# Designing a nanobody against an AraC effector-binding domain-containing protein

The target is an AraC effector-binding domain-containing protein from a Rikenellaceae bacterium.

Target sequence: MIVKLEQRIETKEDVSALSVRLTGDYKNVDYSGAWEKIVKYCKDENLVGCIDAEYINVYLDDPTTTPAEKCRVDVGIAHPKLGGLQSEGEVRVGTLEGGKFIVFLHKGPYTELGQVYEEVYGHLLQENGVEVLPKAMFEKYLNDPALTKPEDLLTELWIPIA

Starting nanobody, numbered sequentially along the chain: QVQLVESGGGLVQTGGSLRLSCAASGRSIYDFSAGWFRQAPGKEREFVSSINFLIGKTFYANSVKGRFTISRDNAKNTVYLQMNSLKAEDTAVYYCAARGAYKGFRSGGQEQMYWGQGTQVTVSS

Predicted complex (target, then binder):
Amino acid sequence: MIVKLEQRIETKEDVSALSVRLTGDYKNVDYSGAWEKIVKYCKDENLVGCIDAEYINVYLDDPTTTPAEKCRVDVGIAHPKLGGLQSEGEVRVGTLEGGKFIVFLHKGPYTELGQVYEEVYGHLLQENGVEVLPKAMFEKYLNDPALTKPEDLLTELWIPIA
Amino acid sequence: QVQLVESGGGLVQTGGSLRLSCAASGRSIYDFSAGWFRQAPGKEREFVSSINFLIGKTFYANSVKGRFTISRDNAKNTVYLQMNSLKAEDTAVYYCAARGAYKGFRSGGQEQMYWGQGTQVTVSS
């Protein structure tokens, strides 16, 4: 069941991030492989259980205008304490870019997110009168999918605006 | 297979503290998101707190945030729930739960949910 989307405007600072970049169709790329690499890096750096990082997917390309094989998603975590760490192999240290965002909160199964994107990009952005910037948007995951009923999953869509 | 055994429940006065323990056997608790649910009489079982198996991020229900702290100890294969500033509304049977097999966000996959038998926490004035 899709619940009406709560929304808000947020401004945030740049924050350090660790990520693995996947290239290809967003429905078919190896998310679990990316997470294995992030987890290994975090174990090697003694970060597991030591930081309260946000879990994020950063979508760099619009699949409606970029061929699926060239679409990029950065899978990883964001937290200020990740600054100063060194990139290693496929795990890159970088920045989750700050700025002004419109944020939509979805409560429900991840299988509903396609419909959520259609509603956001097809209607809600225009109704709010915002200018969407040509920058990556990201998903932020607010609860643990292993211990949360699908209907109670919480996902934020962070869309950069002027 | 993993087996979960809770301990540490009991009777405590309002404002008091208890520490619940969930000892795991059979597999490492680090293979799972592990956490606590509770059920008061006549109510549905509700989420309290968890540690996610990926990098150990903790999650809390709004009703316990700031008062409860979840942690784990790899050497003892145990998850803890430190409960401070207890209120009458915290009275419930507390269940330890664990589930692995979620391979990251947006991925499918499912292992069964493992449950302990529960431990009673009663908060009196």
């Amino acid at each position: 069941m899709i619940v009406k989307l709560e929304q808000r405007i947020e401004t945030k600072e740049d924050v350090s991030a660790l990520s693995v970049r996947l290239t290809g169709d967003y429905k078919n790329v190896d998310y679990s492989g990316a997470w294995e690499k992030i987890v290994k890096y975090c174990k090697d750096e003694n970060l597991v259980g030591c930081i309260d990082a946000e879990y994020i997917n950063v979508y760099l390309d619009d699949p409606t205008t970029t061929p699926a094989e060239k679409c990029r998603v950065d899978v990883g975590i964001a937290h200020p304490k990740l600054g100063g760490l060194q990139s290693e192999g496929e795990v890159r240290v970088g920045t989750l870019e700050g700025g002004k965002f419109i944020v939509f909160l979805h409560k429900g199964p991840y299988t509903e997110l396609g419909q959520v994107y259609e509603e956001v990009y097809g209607h809600l952005l225009q109704e709010n009168g915002v200018e969407v910037l040509p920058k990556a948007m990201f998903e932020k995951y607010l609860n643990d999918p292993a211990l949360t009923k699908p209907e109670d999953l919480l996902t934020e869509l962070w869309i950069p605006i002027a | 297979q993993v087996q979960l055994v809770e301990s540490g429940g009991g009777l405590v006065q309002t404002g008091g503290s208890l520490r619940l323990s969930c000892a795991a056997s059979g597999r490492s608790i680090y293979d799972f998101s592990a956490g606590w649910f509770r059920q008061a009489p006549g109510k549905e079982r509700e989420f309290v707190s968890s540690i996610n198996f990926l990098i150990g991020k903790t999650f809390y229900a709004n009703s316990v945030k700031g008062r409860f702290t979840i942690s784990r100890d790899n050497a003892k294969n145990t998850v803890y729930l430190q409960m401070n500033s207890l209120k009458a509304e915290d009275t419930a049977v507390y269940y330890c739960a664990a589930r692995g097999a979620y391979k990251g966000f947006r991925s499918g996959g499912q292992e069964q949910m493992y449950w302990g038998q529960g431990t009673q926490v009663t908060v009196s004035s």

All structures here are computed rather than measured, and each change in binding reflects how a prediction model rates that mutant's interface.

## Around the target's Asp144

The first mutant combines Ser33→Val in CDR1 with Phe59→Ile in CDR2, and its modelled interaction is much weaker than the starting design's. Ser33 hydrogen-bonds to the target's Asp144, which valine's side chain cannot do. The Phe59 ring covers target residues Tyr55, Leu142, Asn143 and Asp144. Either loss could matter, but the mutant cannot be placed reliably.

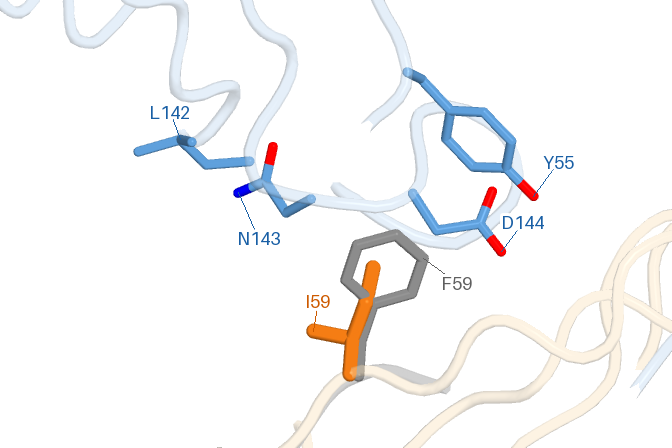
Phe59→Ile is overlaid on the earlier pose near target Tyr55 and Leu142 to Asp144, with the old side chain gray, the new one orange and the target blue. In every panel, a dashed line is a polar contact in that particular model; the text counts only contacts that most of the models share.

With Ser50→Ala and Phe59→Leu in CDR2 and Tyr102→Lys in CDR3, the modelled interaction weakens sharply, and the binding position becomes uncertain. Ser50 only grazes the target and Tyr102 has no lasting contact, so suspicion falls on losing the Phe59 ring.

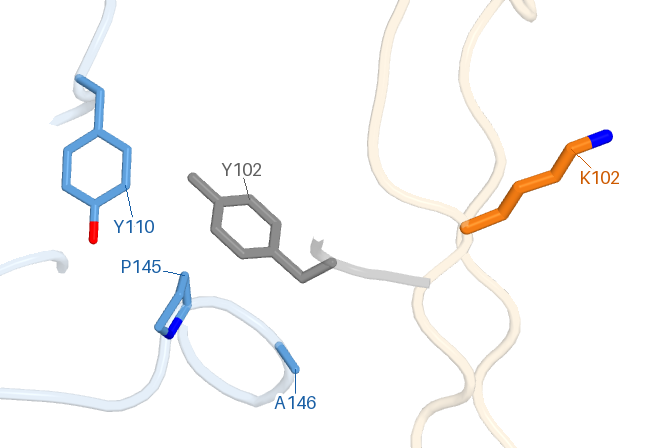
Tyr102→Lys is overlaid on the earlier pose with target Tyr110, Pro145 and Ala146.

## The Trp35 helix and its neighbours

Ile51→Leu in CDR2 with Tyr102→Phe gives a weaker modelled interaction. Position 51 has little target contact either way. Phe102 reaches the target's Trp35, but the binder's Leu54 loses Trp35 and the target's Tyr55, suggesting that CDR2 sits less snugly. The starting design remains the running best.

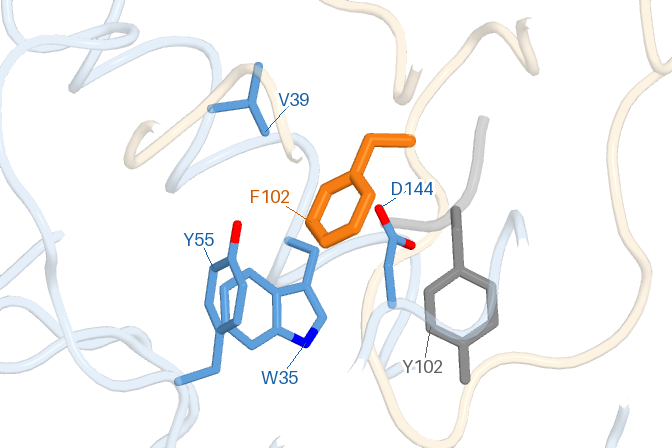
Tyr102→Phe appears with target Trp35, Val39, Tyr55 and Asp144, the old binder overlaid on the new pose.

Gly56→Asp in CDR2, with Gly100→Lys and Lys103→Tyr in CDR3, strengthens the modelled interaction and becomes the running best. Where Lys103 merely brushed the target's Ser32, Tyr103 lies against target Trp35, Tyr55, Tyr141 and Asn143 to Pro145, and makes a backbone hydrogen bond with Trp35. A flat ring plausibly suits these aromatic surroundings better than a charged chain. However, Lys100 also gains a salt bridge to the target's Glu36, and Asp56 rests on its Val48, so no one mutation can claim the gain.

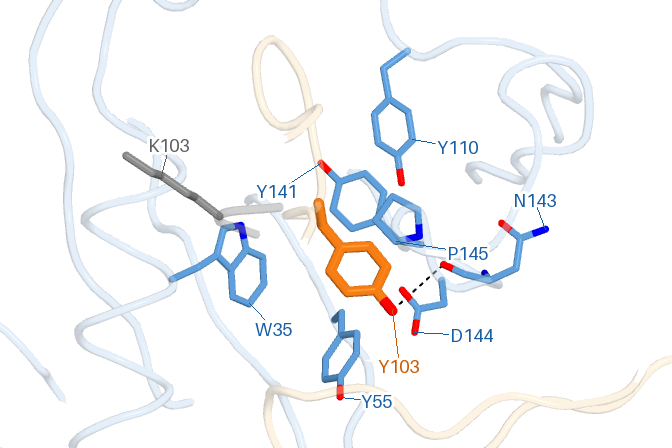
Lys103→Tyr appears among target Trp35, Tyr55, Tyr141 and Pro145, the old binder overlaid on the new pose.

The modelled interaction becomes far weaker with Leu54→Trp in CDR2 and Phe105→Tyr in CDR3. Trp54 touches the same target residues as leucine (Trp35, Val39 and Tyr55), and Tyr105 settles against the target's Tyr31. Meanwhile, the binder's Asn52 loses its hydrogen bond to Asp144 and its packing against Asp144 and Tyr55. The bulkier tryptophan may displace its own loop.

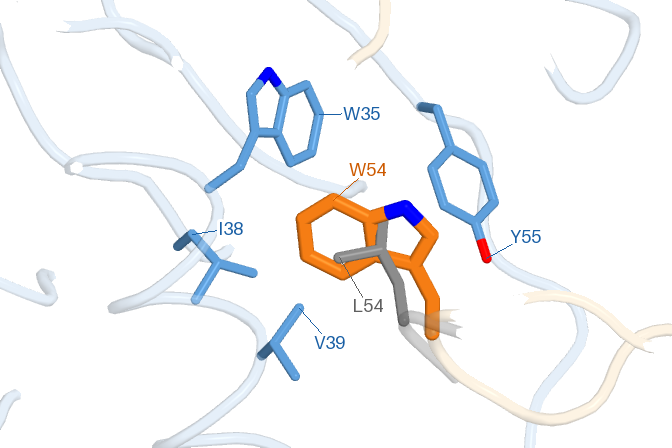
Leu54→Trp is shown beside target Trp35, Ile38, Val39 and Tyr55.

## The Asp144 to Ala146 stretch

Pairing Ile51→Asn with Ala101→Ile in CDR3 greatly weakens the modelled interaction and leaves no dependable pose. Ala101 fits against the target's Pro145 and Ala146, where a branched side chain may lack room. Ile51 hardly meets the target, but a polar replacement could unsettle the nanobody itself.

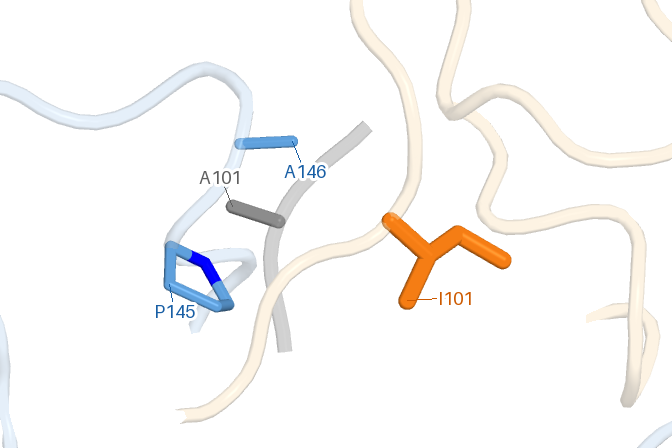
Ala101→Ile is overlaid on the earlier pose beside target Pro145 and Ala146.

Asn52→Glu in CDR2 and Gln110→Lys in CDR3 yield a stronger modelled interaction, and both are carried forward. Glu52 keeps the hydrogen bond to the target's Tyr55 but gives up the one to Asp144, as expected of two acidic groups. Lys110 only skims the target. Elsewhere, the binder's Leu54 gains target Ile38 and its Phe105 gains target Tyr31, so a subtle reseating may help; the mutated residues' own contacts do not explain the result.

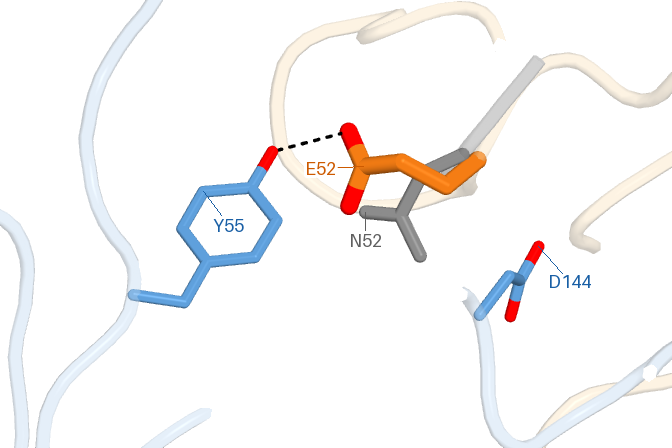
Asn52→Glu is shown with target Tyr55 and Asp144.

## The binder's aromatic contacts

For Tyr30→Lys in CDR1 with Tyr103→Ile, the modelled interaction is far weaker and the placement unreliable. Tyr30 had rested on the target's Lys43 and Val48, and Tyr103 among its Trp35, Tyr55, Tyr141 and Pro145. Two rings vanish together, and Lys30 could also be repelled by Lys43.

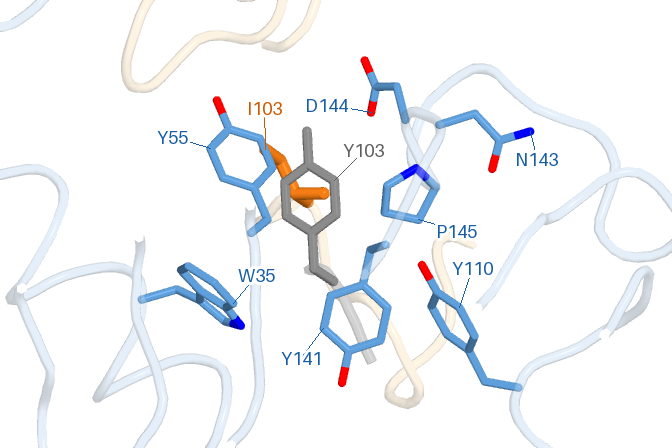
Tyr103→Ile is overlaid on the earlier pose among target Trp35, Tyr55, Tyr141 and Pro145.

A mutant carrying Ser50→Met, Phe59→Thr and Tyr102→Met has a much weaker modelled interaction, with no trustworthy pose. In the running best, Tyr102 now lies along the target's Ser32, Trp35 and Glu36 and hydrogen-bonds to Glu36, a role methionine is ill-equipped for. The mutant also removes the Phe59 ring and enlarges Ser50, which now touches the target's Leu147.

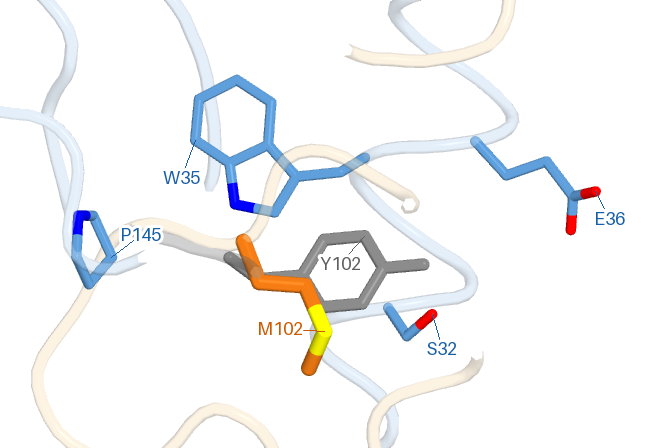
Tyr102→Met is shown with target Ser32, Trp35, Glu36 and Pro145.

Ser50→Thr with Phe59→Leu also makes the modelled interaction much weaker, and its pose is uncertain. Threonine adds just a methyl group near the target's Leu147, while leucine replaces the flat face lying on target Asn143 and Asp144. Every replacement of Phe59 so far accompanies a large loss, which suggests the ring matters, though it is never changed alone.

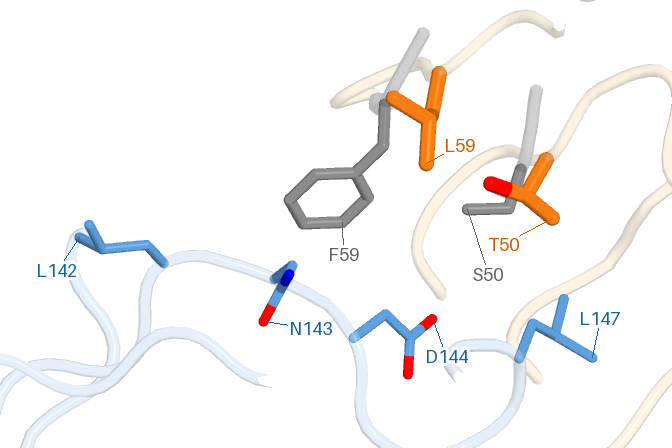
Phe59→Leu and Ser50→Thr are shown with target Leu142, Asn143, Asp144 and Leu147.

Tyr30→Trp together with Gly104→Ile in CDR3 weakens the modelled interaction drastically, leaving the binder's position unresolved. Tryptophan may be too large for Tyr30's place on target Lys43 and Val48. Gly104 scarcely contacts the target, but glycine permits backbone turns that isoleucine resists, so the loop carrying Tyr103 may be distorted.

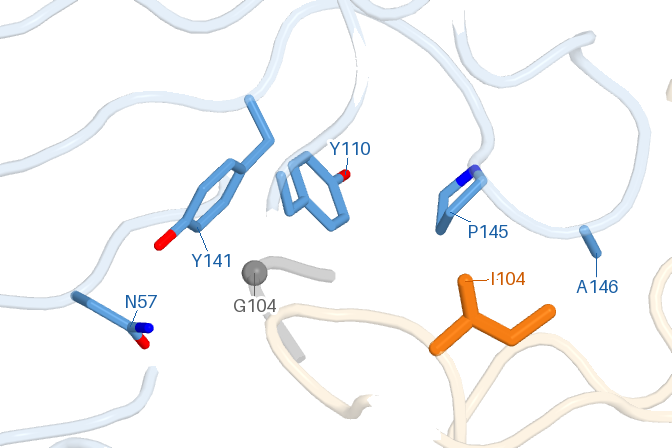
Gly104→Ile is overlaid on the earlier pose near target Asn57, Tyr110, Tyr141 and Pro145.

## The patch around the target's Cys42

With Ile55→Leu in CDR2 and Gly108→Glu in CDR3, the modelled interaction grows stronger, making this the running best. Leu55 keeps isoleucine's contacts with target Cys42, Ile51 and Tyr55 and the backbone-to-backbone hydrogen bond with Gly49, while trading Ala53 for Leu47. Leucine branches farther from the backbone and may fit this hydrophobic patch better. Position 108 has no persistent target contact before or after, though an indirect effect remains possible.

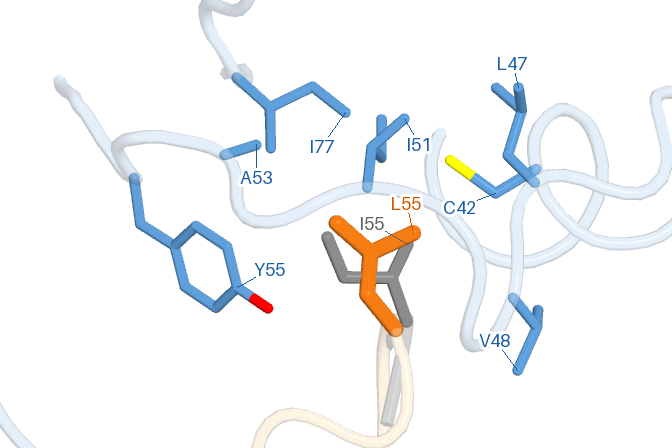
Ile55→Leu is shown among target Cys42, Leu47, Ile51, Ala53 and Tyr55.

## CDR3 along Glu36 and Trp35

Combining Ser33→Trp, Lys100→Tyr and Tyr102→Val produces a far weaker modelled interaction and no credible pose. The new side chains cannot reproduce Lys100's salt bridge or Tyr102's hydrogen bond to the target's Glu36. Tryptophan may also crowd the spot where Ser33 bonds to target Asp144.

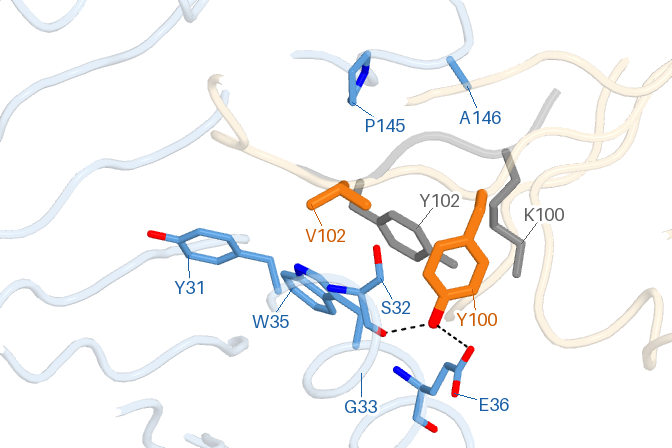
Tyr102→Val and Lys100→Tyr are shown with target Ser32, Trp35, Glu36 and Pro145.

The modelled interaction falls steeply with Lys100→Asn and Gly104→Ser. Neutral Asn100 loses the salt bridge to the target's Glu36, and Ser104 only brushes its Pro145. The binder's Leu54 also shifts from target Trp35, Ile38 and Tyr55 toward Cys42. Lost charge pairing, a stiffer loop or both could be responsible.

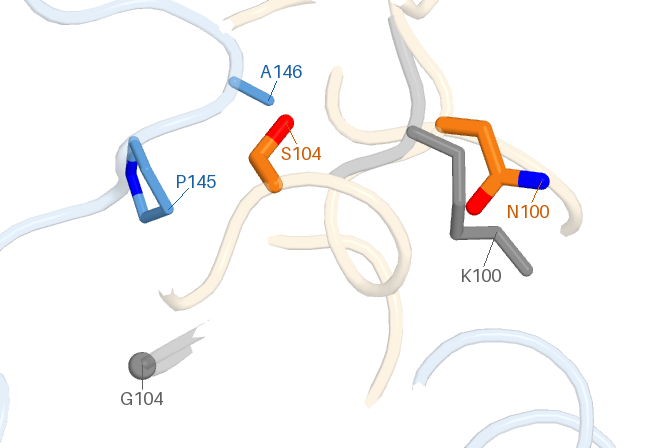
Gly104→Ser and Lys100→Asn appear with target Pro145 and Ala146, the old binder overlaid on the new pose.

Glu52→Asn with Tyr103→Ile leaves the modelled interaction much weaker. Asn52 regains its hydrogen bond to the target's Asp144. Ile103 keeps the backbone hydrogen bond with target Trp35 and still touches Tyr55, Tyr141 and Pro145, but no longer packs against Trp35. Both mutants containing Ile103 fare badly, which points toward the missing ring, although reversing Glu52 may contribute.

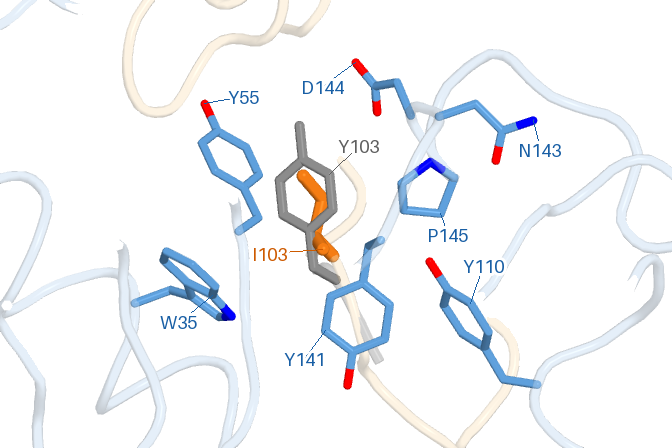
Tyr103→Ile is shown among target Trp35, Tyr55, Tyr141 and Pro145.

## What the target wants from a binder

The best design overall carries Asn52→Glu, Ile55→Leu, Gly56→Asp, Gly100→Lys, Lys103→Tyr, Gly108→Glu and Gln110→Lys. Its modelled interaction is far stronger than the starting design's, and its interface is predicted with confidence.

Final sequence: QVQLVESGGGLVQTGGSLRLSCAASGRSIYDFSAGWFRQAPGKEREFVSSIEFLLDKTFYANSVKGRFTISRDNAKNTVYLQMNSLKAEDTAVYYCAARKAYYGFRSEGKEQMYWGQGTQVTVSS

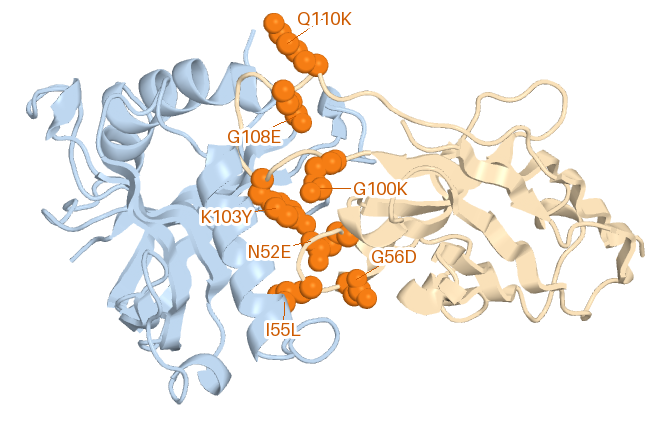
The final complex shows the target in pale blue, the binder in pale orange and side chains that differ from the start as orange spheres.

Because the mutations come in groups, each preference is an inference. The predictions favor aromatic binder residues at 103, among the target's Trp35, Tyr55 and Tyr141, and at 59, over its Asn143 and Asp144. They favor leucines at 54 and 55 for the hydrophobic surface spanning target Trp35 to Ile51.

The favored polar contacts pair the binder's Lys100 and Tyr102 with target Glu36, Ser33 with Asp144, and Glu52 with Tyr55. Salt bridges from the binder's Lys57 to target Asp52 and from Arg106 to Glu139 are present in both the starting and final designs, but go untested.

The predictions argue against removing those rings or Lys100's charge, and against adding bulk at binder positions 33, 50, 54, 101 and 104, where the existing side chains appear to suit the available space or the shape of the loop.